# A minibinder for the C-terminal domain of an Activator of Hsp90 ATPase homologue 1/2-like protein

A helical tyrosine marks the site on this target, the Activator of Hsp90 ATPase homologue 1/2-like C-terminal domain-containing protein. A second tyrosine and a methionine lie on a strand at the same site, along with several acidic side chains. The starting design was a helical minibinder of 75 residues. All structures and binding effects described here were inferred by computation, and none was observed experimentally.

Target sequence: MAIPTGTIKQKIKFNCTPKQIYEAFMDSKKHSKFTDTESVLDPKVGGKFVCGDGYMKGKTIELIPNKKIVQTWIADQDNWPKKHFSEISLNFKEINDGTELEFTHVGVPEVCVKDIEKGWHDYYWDPLKEYFDKINKKKKSTKR

Starting binder sequence: QPPFDSRYEARADEMEELYRRHGGDRASGARMSPRERFILRHSIRRALRHLREEGGAAYLIRRLERLYRALFGDQ

The binder met the target through its third helix. At one end, Pro34, Arg35, Phe38 and Ile39 covered the region around target Tyr55 and Tyr123. Further along, His42, Arg45, Arg46, Arg49, His50 and Glu53 made polar contacts with target Thr35, Asp36, Glu130 and Lys134. Each design below changed the binder alone and was compared with the running best from which it was made.

## Design 1: Pro34 to Leu

Changing Pro34 to Leu raised predicted affinity. The proline had rested against target Asp76, while leucine reached Tyr55 as well, probably because its longer hydrocarbon side chain could cover part of the ring. Binder Arg41 and His42 gained contact with target Thr37 and Pro127, respectively, although binder Arg35 lost its hydrogen bonds to Tyr55 and Gln77. This design became the running best.

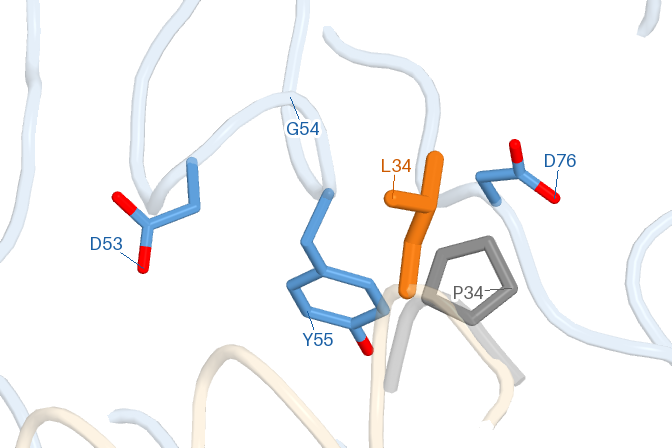
Pro34 to Leu beside target Tyr55 and Asp76, with the old side chain in gray, the new one in orange and target residues in blue. These views use one predicted model apiece and draw its polar contacts as dashes; the description keeps to bonds found in a majority of the models.

## Design 2: Arg35 to Asn

With Arg35 changed to Asn, predicted affinity fell sharply. Arginine had lain along target Tyr55 and Gln77, and the variant could not be placed reliably on the target. Asparagine is short and neutral, so it may have lacked both the reach to cover those residues and the charge to suit an acidic neighborhood. Arg35 stayed.

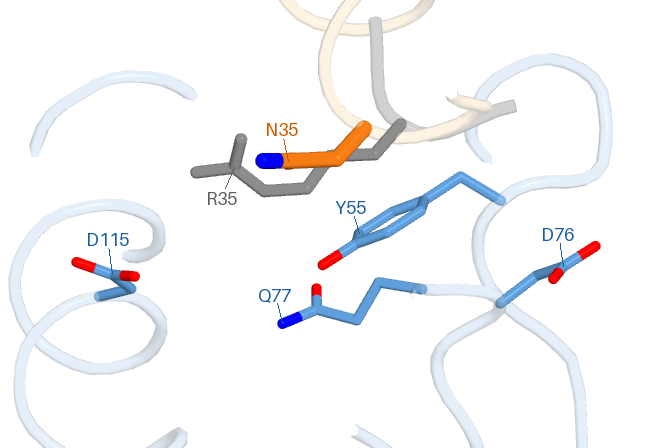
Arg35 to Asn, with target Tyr55, Gln77 and Asp115.

## Design 3: Arg35 to Tyr, Arg45 to Tyr

Arg35 to Tyr together with Arg45 to Tyr gave a large predicted loss. The binder's position became uncertain, so no new contacts could be read. Flexible cations had been traded for bulky neutral rings, one by target Tyr55 and Gln77 and the other by Asp36. Either could have been responsible, and neither was kept.

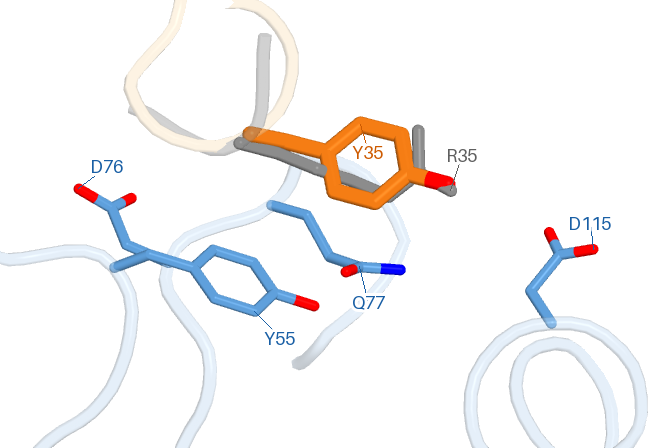
Arg35 to Tyr near target Tyr55, Asp76 and Gln77.

## Design 4: Arg45 to His, Arg46 to Lys, Arg49 to Glu

Predicted affinity was much lower after Arg45 to His, Arg46 to Lys and Arg49 to Glu, and the design was dropped. In the running best, Arg45 touched target Asp36, Arg46 formed a salt bridge with Glu130, and Arg49 bridged to both. No dependable arrangement emerged for the variant. A glutamate between those acids would plausibly be repelled, but its effect was not separated from the others.

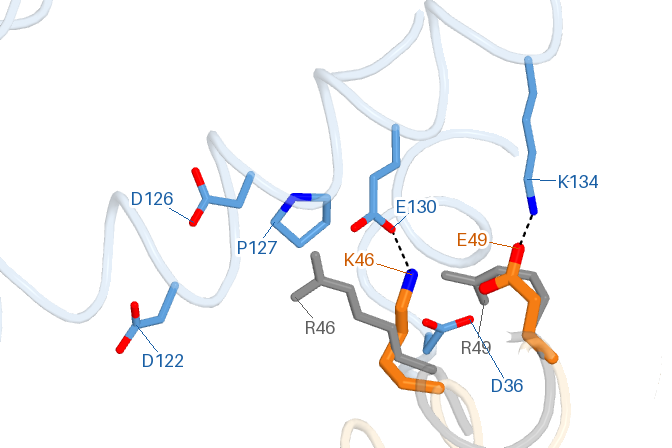
Arg46 to Lys and Arg49 to Glu, with target Asp36, Glu130 and Lys134.

## Design 5: Leu34 to Ala, Arg46 to Asn, Glu53 to Arg

The combination of Leu34 to Ala, Arg46 to Asn and Glu53 to Arg was expected to hurt badly. Its docking was unresolved, and each change had a possible cost. Alanine offered less surface to target Tyr55 and Asp76, asparagine could not form a salt bridge with Glu130, and arginine put a positive charge where glutamate had paired with Lys134. The running best stood.

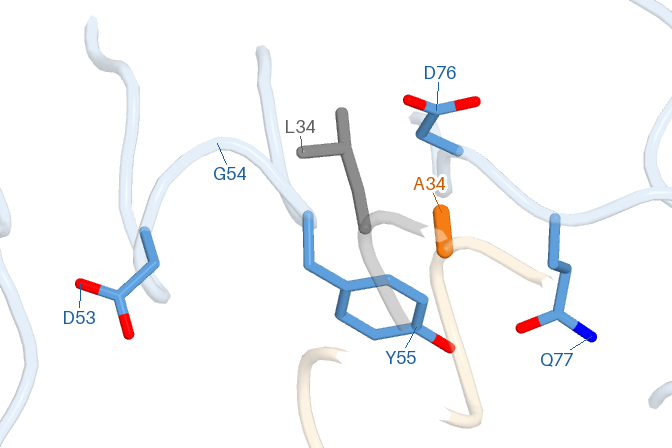
Leu34 to Ala beside target Tyr55 and Asp76.

## Design 6: Arg46 to Lys

On its own, Arg46 to Lys lowered predicted affinity. The salt bridge to target Glu130 gave way to glancing contact with Asp36 and Glu130. Binder Leu34 also lost contact with target Tyr55, and binder Arg41 with Thr37. Since the charge was unchanged, arginine's extra reach and broad guanidinium group probably mattered. Arg46 was retained.

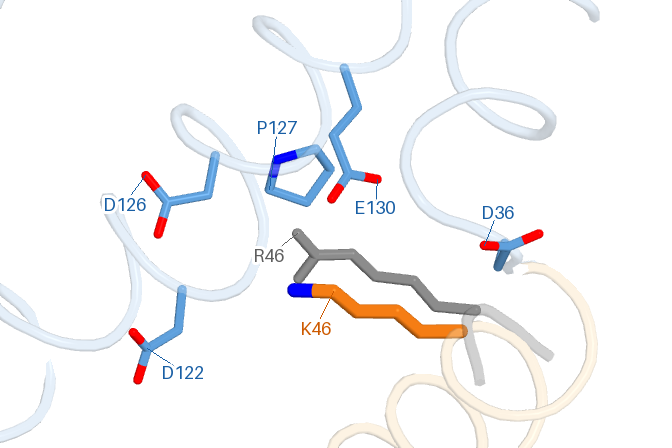
Arg46 to Lys, with target Asp36, Pro127 and Glu130.

## Design 7: Phe38 to Leu, Arg46 to Leu

Pairing Phe38 to Leu with Arg46 to Leu made predicted affinity fall steeply. Phe38 had been nestled among target Thr37, Gly52, Tyr55, Met56 and Tyr123, a space that leucine would probably fill less well. The other leucine removed the charge that paired with Glu130. The variant had no trustworthy placement, blame could not be divided, and both changes were discarded.

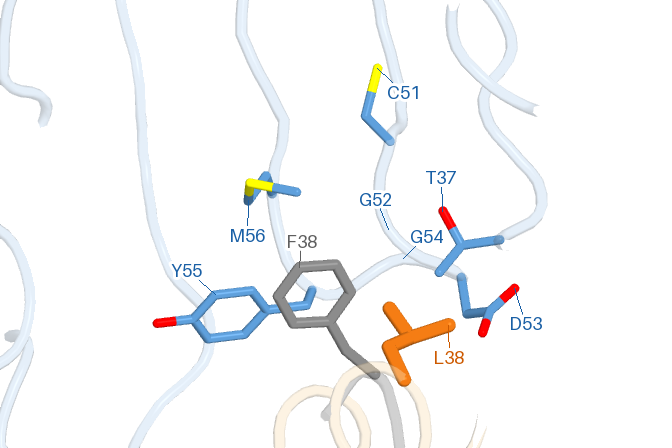
Phe38 to Leu, with the variant laid onto the earlier design's pose near target Thr37, Gly52, Tyr55 and Met56.

## Design 8: Leu34 to Val, Arg37 to Tyr, Arg46 to Tyr

Leu34 to Val, Arg37 to Tyr and Arg46 to Tyr produced a heavy predicted loss and were not carried forward. How this binder would sit was unclear. Arg37 had only grazed target Asp53, so the likelier causes were the shorter valine beside Tyr55 and the uncharged tyrosine opposite Glu130.

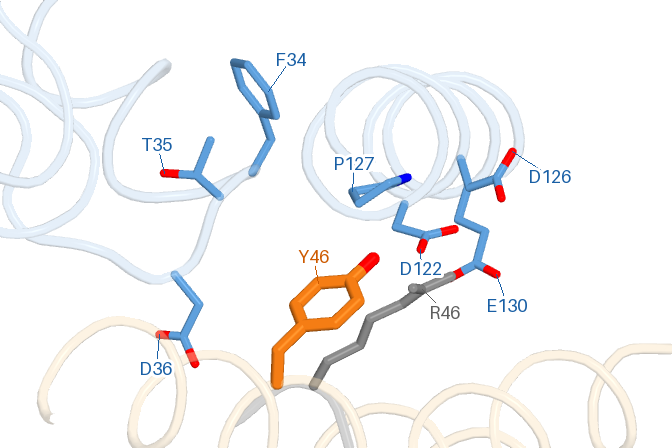
Arg46 to Tyr among target Asp36, Pro127 and Glu130.

## Design 9: Pro3 to Ala, Arg20 to Asp, Arg35 to Lys

After Pro3 to Ala, Arg20 to Asp and Arg35 to Lys, predicted affinity was higher. Lysine kept arginine's contacts with target Tyr55 and Gln77 and added a salt bridge to Asp115. Binder His42 also settled against target Thr35, and binder Arg46 gained a hydrogen bond to the backbone of Asp122.

Positions 3 and 20, in the first helix, had no lasting contact with the target. Lys35 was therefore the most plausible source of the gain, though it was not tested alone. All three changes entered the running best.

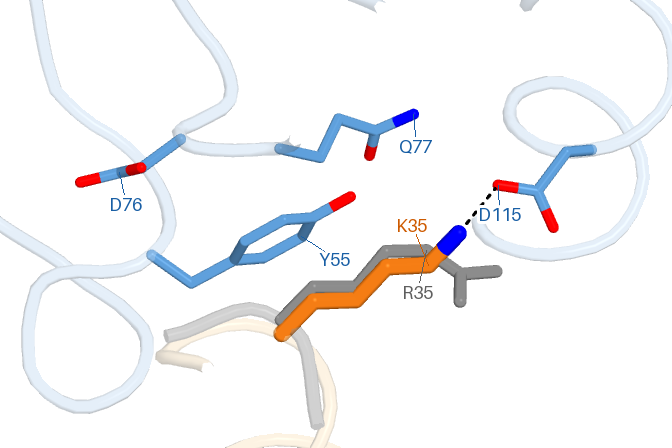
Arg35 to Lys, with target Tyr55, Gln77 and Asp115.

## Design 10: Asp5 to Asn, Leu71 to Ile

Asp5 to Asn and Leu71 to Ile brought a predicted gain, and both were adopted. These positions, in the first and fourth helices, did not engage the target before or after, and binder Arg46 lost its hydrogen bond to target Asp122. The contacts did not explain the gain, although shedding a negative charge might suit an acidic site.

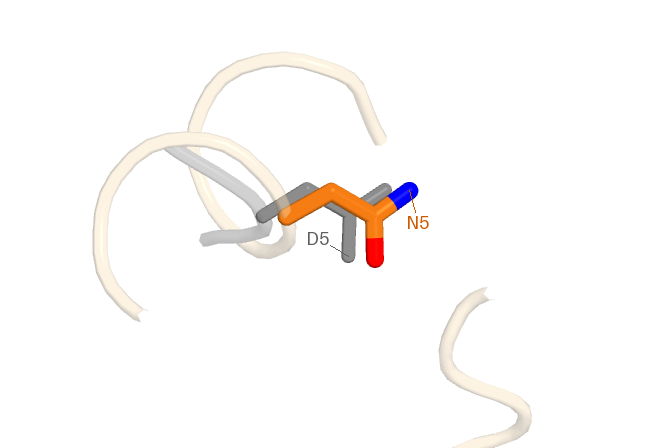
Asp5 to Asn, with no target residue close enough to be drawn.

## Design 11: Pro2 to Ala, Arg11 to Leu, Asp13 to Arg

Pro2 to Ala, Arg11 to Leu and Asp13 to Arg left predicted affinity essentially unchanged. All lay in the first helix, where neither old nor new side chains held any contact with the target. The running best remained as it was.

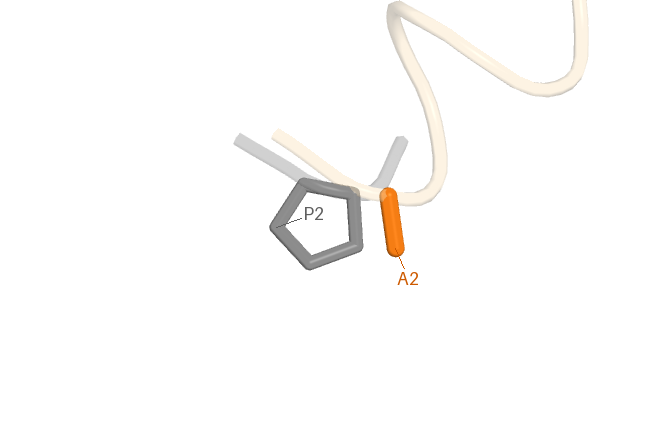
Pro2 to Ala, with no target residue within drawing distance.

## Design 12: Leu18 to Ile, Ser28 to Ala, Ile44 to Leu

Predicted affinity rose with Leu18 to Ile, Ser28 to Ala and Ile44 to Leu, making this the running best. None of these residues, in the first, second and third helices, bore consistently on the target, so the contacts offered no explanation. Alanine and leucine favor helices more than serine and isoleucine do, and the binder's own fold may have benefited.

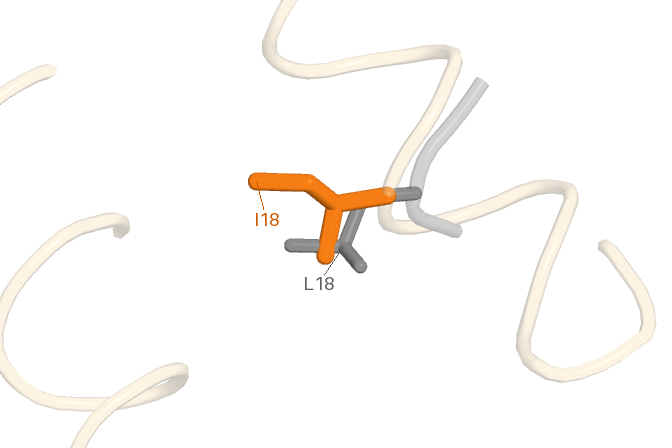
Leu18 to Ile, with no target residue near enough to show.

## Design 13: Arg11 to Val, Ile39 to Leu

Arg11 to Val with Ile39 to Leu was expected to hurt, and the pair was set aside. Position 11 stayed clear of the target, while leucine lay against target Tyr123 just as isoleucine had. The branched shape of isoleucine may fit that ring better, but the contacts showed no difference.

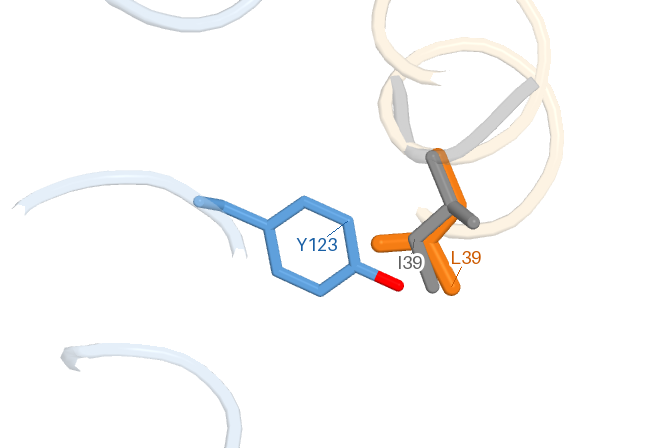
Ile39 to Leu next to target Tyr123.

## Design 14: Ser6 to Ala, Ile39 to Leu, Ser43 to His

Ser6 to Ala, Ile39 to Leu and Ser43 to His resulted in lower predicted affinity. Position 6 was away from the interface, and Leu39 still met target Tyr123. Where serine had only brushed that tyrosine, histidine pressed against it and formed a hydrogen bond. Binder Arg45 gained a salt bridge to target Glu38 but lost its hydrogen bond to the Asp36 backbone. Binder Leu34 and His42 also lost contact with target Tyr55 and Thr35, respectively. The larger histidine may have nudged the helix out of place, and the design was not kept.

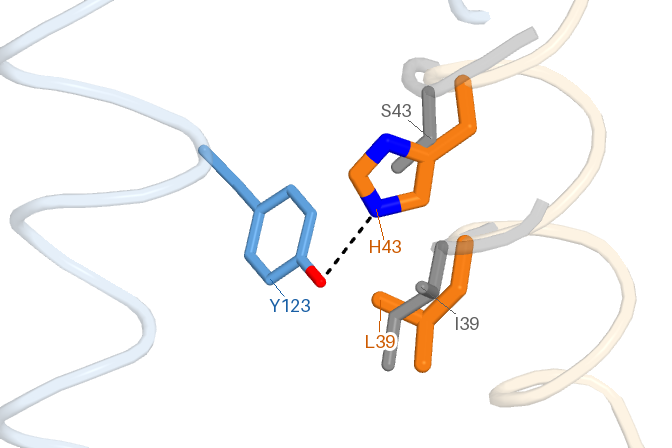
Ile39 to Leu and Ser43 to His around target Tyr123.

## Design 15: Arg46 to Lys

Arg46 to Lys, now made on the updated running best, caused a large predicted loss. Arginine had been lying against target Pro127 as well as pairing with Glu130, whereas lysine again only skimmed Asp36 and Glu130. This supported the inference that charge alone was not enough here, and Arg46 stayed.

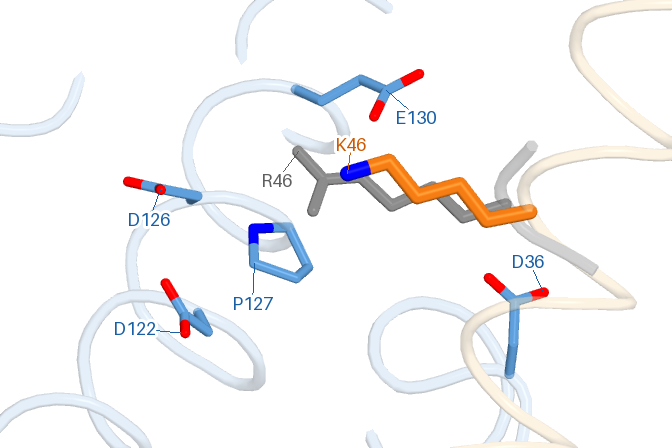
Arg46 to Lys near target Asp36, Pro127 and Glu130.

## Design 16: Ser43 to His, Leu64 to Ala

With Ser43 to His and Leu64 to Ala, predicted affinity fell a long way. Histidine contacted target Tyr123, this time without a hydrogen bond, and binder Arg45 again lost its bond to the backbone of target Asp36. Leu64, in the fourth helix, was outside the interface, but shrinking it may have loosened the binder's core. Neither change was adopted.

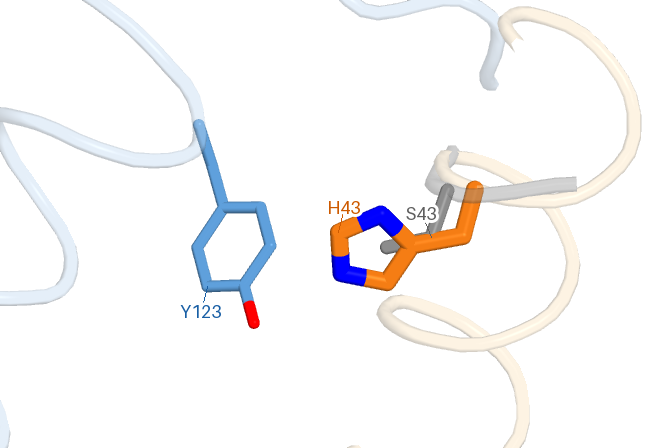
Ser43 to His beside target Tyr123.

## Design 17: Ala27 to Asp, Ile39 to Leu

Ala27 to Asp plus Ile39 to Leu gave a predicted loss and was dropped. Position 27, in the second helix, did not engage the target, and the contact between position 39 and target Tyr123 persisted. Leu39 had now accompanied a loss with three different sets of partners, which cast suspicion on it without isolating it.

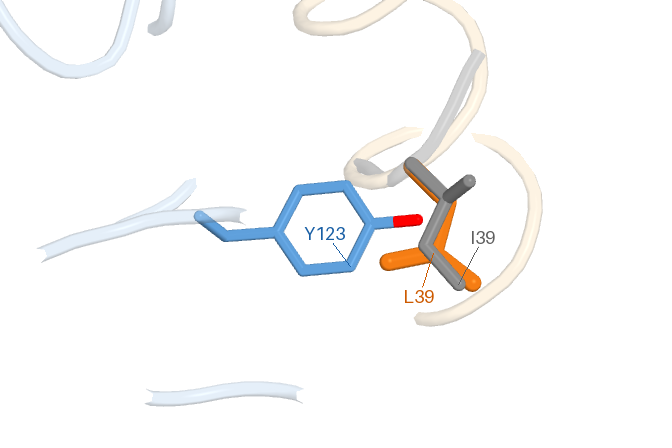
Ile39 to Leu, with target Tyr123.

## Design 18: Pro2 to Ala, Ala30 to Glu, Glu54 to Asn

Predicted affinity was lower for Pro2 to Ala, Ala30 to Glu and Glu54 to Asn, so the running best held. None of these positions had a stable contact with the target, leaving the loss unexplained. Asparagine is a poor helix former and might have weakened the third helix.

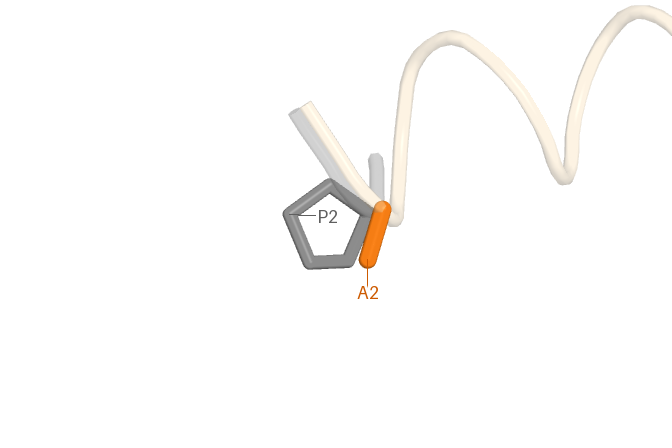
Pro2 to Ala, too far from the target for any of its residues to be drawn.

## Design 19: Phe38 to Leu, Arg46 to Ala, His50 to Asn

Phe38 to Leu, Arg46 to Ala and His50 to Asn were together expected to hurt severely. The variant could not be docked with any certainty. It gave up the aromatic ring between target Tyr55 and Tyr123, and it replaced both the arginine that formed a salt bridge with Glu130 and the histidine that hydrogen bonded to it. Any of these could have contributed, and none was kept.

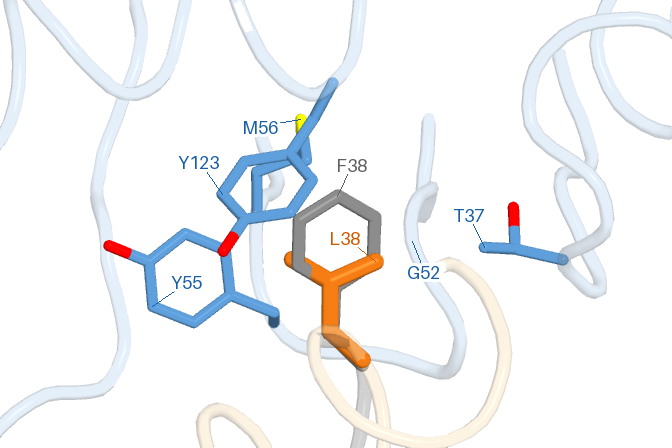
Phe38 to Leu among target Thr37, Gly52, Tyr55, Met56 and Tyr123.

## The final design

Design 12 was the best overall, with a confidently modelled interface and much higher predicted affinity than the start. It carried Pro34 to Leu and Arg35 to Lys at the interface. Away from it, it carried Pro3 to Ala, Asp5 to Asn, Leu18 to Ile, Arg20 to Asp, Ser28 to Ala, Ile44 to Leu and Leu71 to Ile.

Final binder sequence: QPAFNSRYEARADEMEEIYDRHGGDRAAGARMSLKERFILRHSLRRALRHLREEGGAAYLIRRLERLYRAIFGDQ

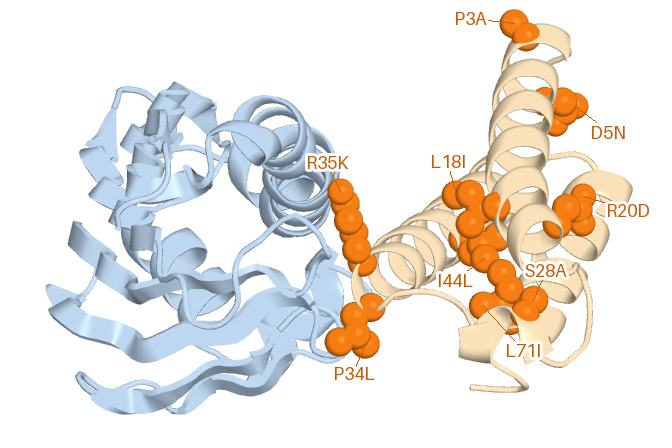
The final complex, with the target in pale blue, the binder in pale orange and side chains that differ from the start as orange spheres.

## What this target wants from a binder

The predictions favored a helix with hydrophobic side chains over the target's tyrosines and cations facing its acids. Binder position 34 suited leucine, against target Tyr55 and Asp76. Position 35 suited a long cation, with lysine reaching Asp115. Phe38 filled the space by Tyr55, Met56 and Tyr123, and Ile39 and His42 also lay against Tyr123. Every design that replaced Phe38 or Ile39 fared worse, though always with other changes present.

At the polar end, the clearest preference was for arginine at binder position 46, against target Pro127 and Glu130, where even lysine lowered predicted affinity. Binder Arg41 paired with target Asp53, Arg45 and Arg49 held Asp36, His50 bonded to Glu130, and Glu53 paired with Lys134. These pairings were not tested individually.

The predictions argued against a short neutral residue at position 35 and against any tested replacement of Arg46. More tentatively, they disfavored charge reversals at 49 and 53, leucine at 38 or 39, and histidine in place of the small Ser43. Changes away from the interface moved predicted affinity in both directions, so those positions could not be assumed neutral.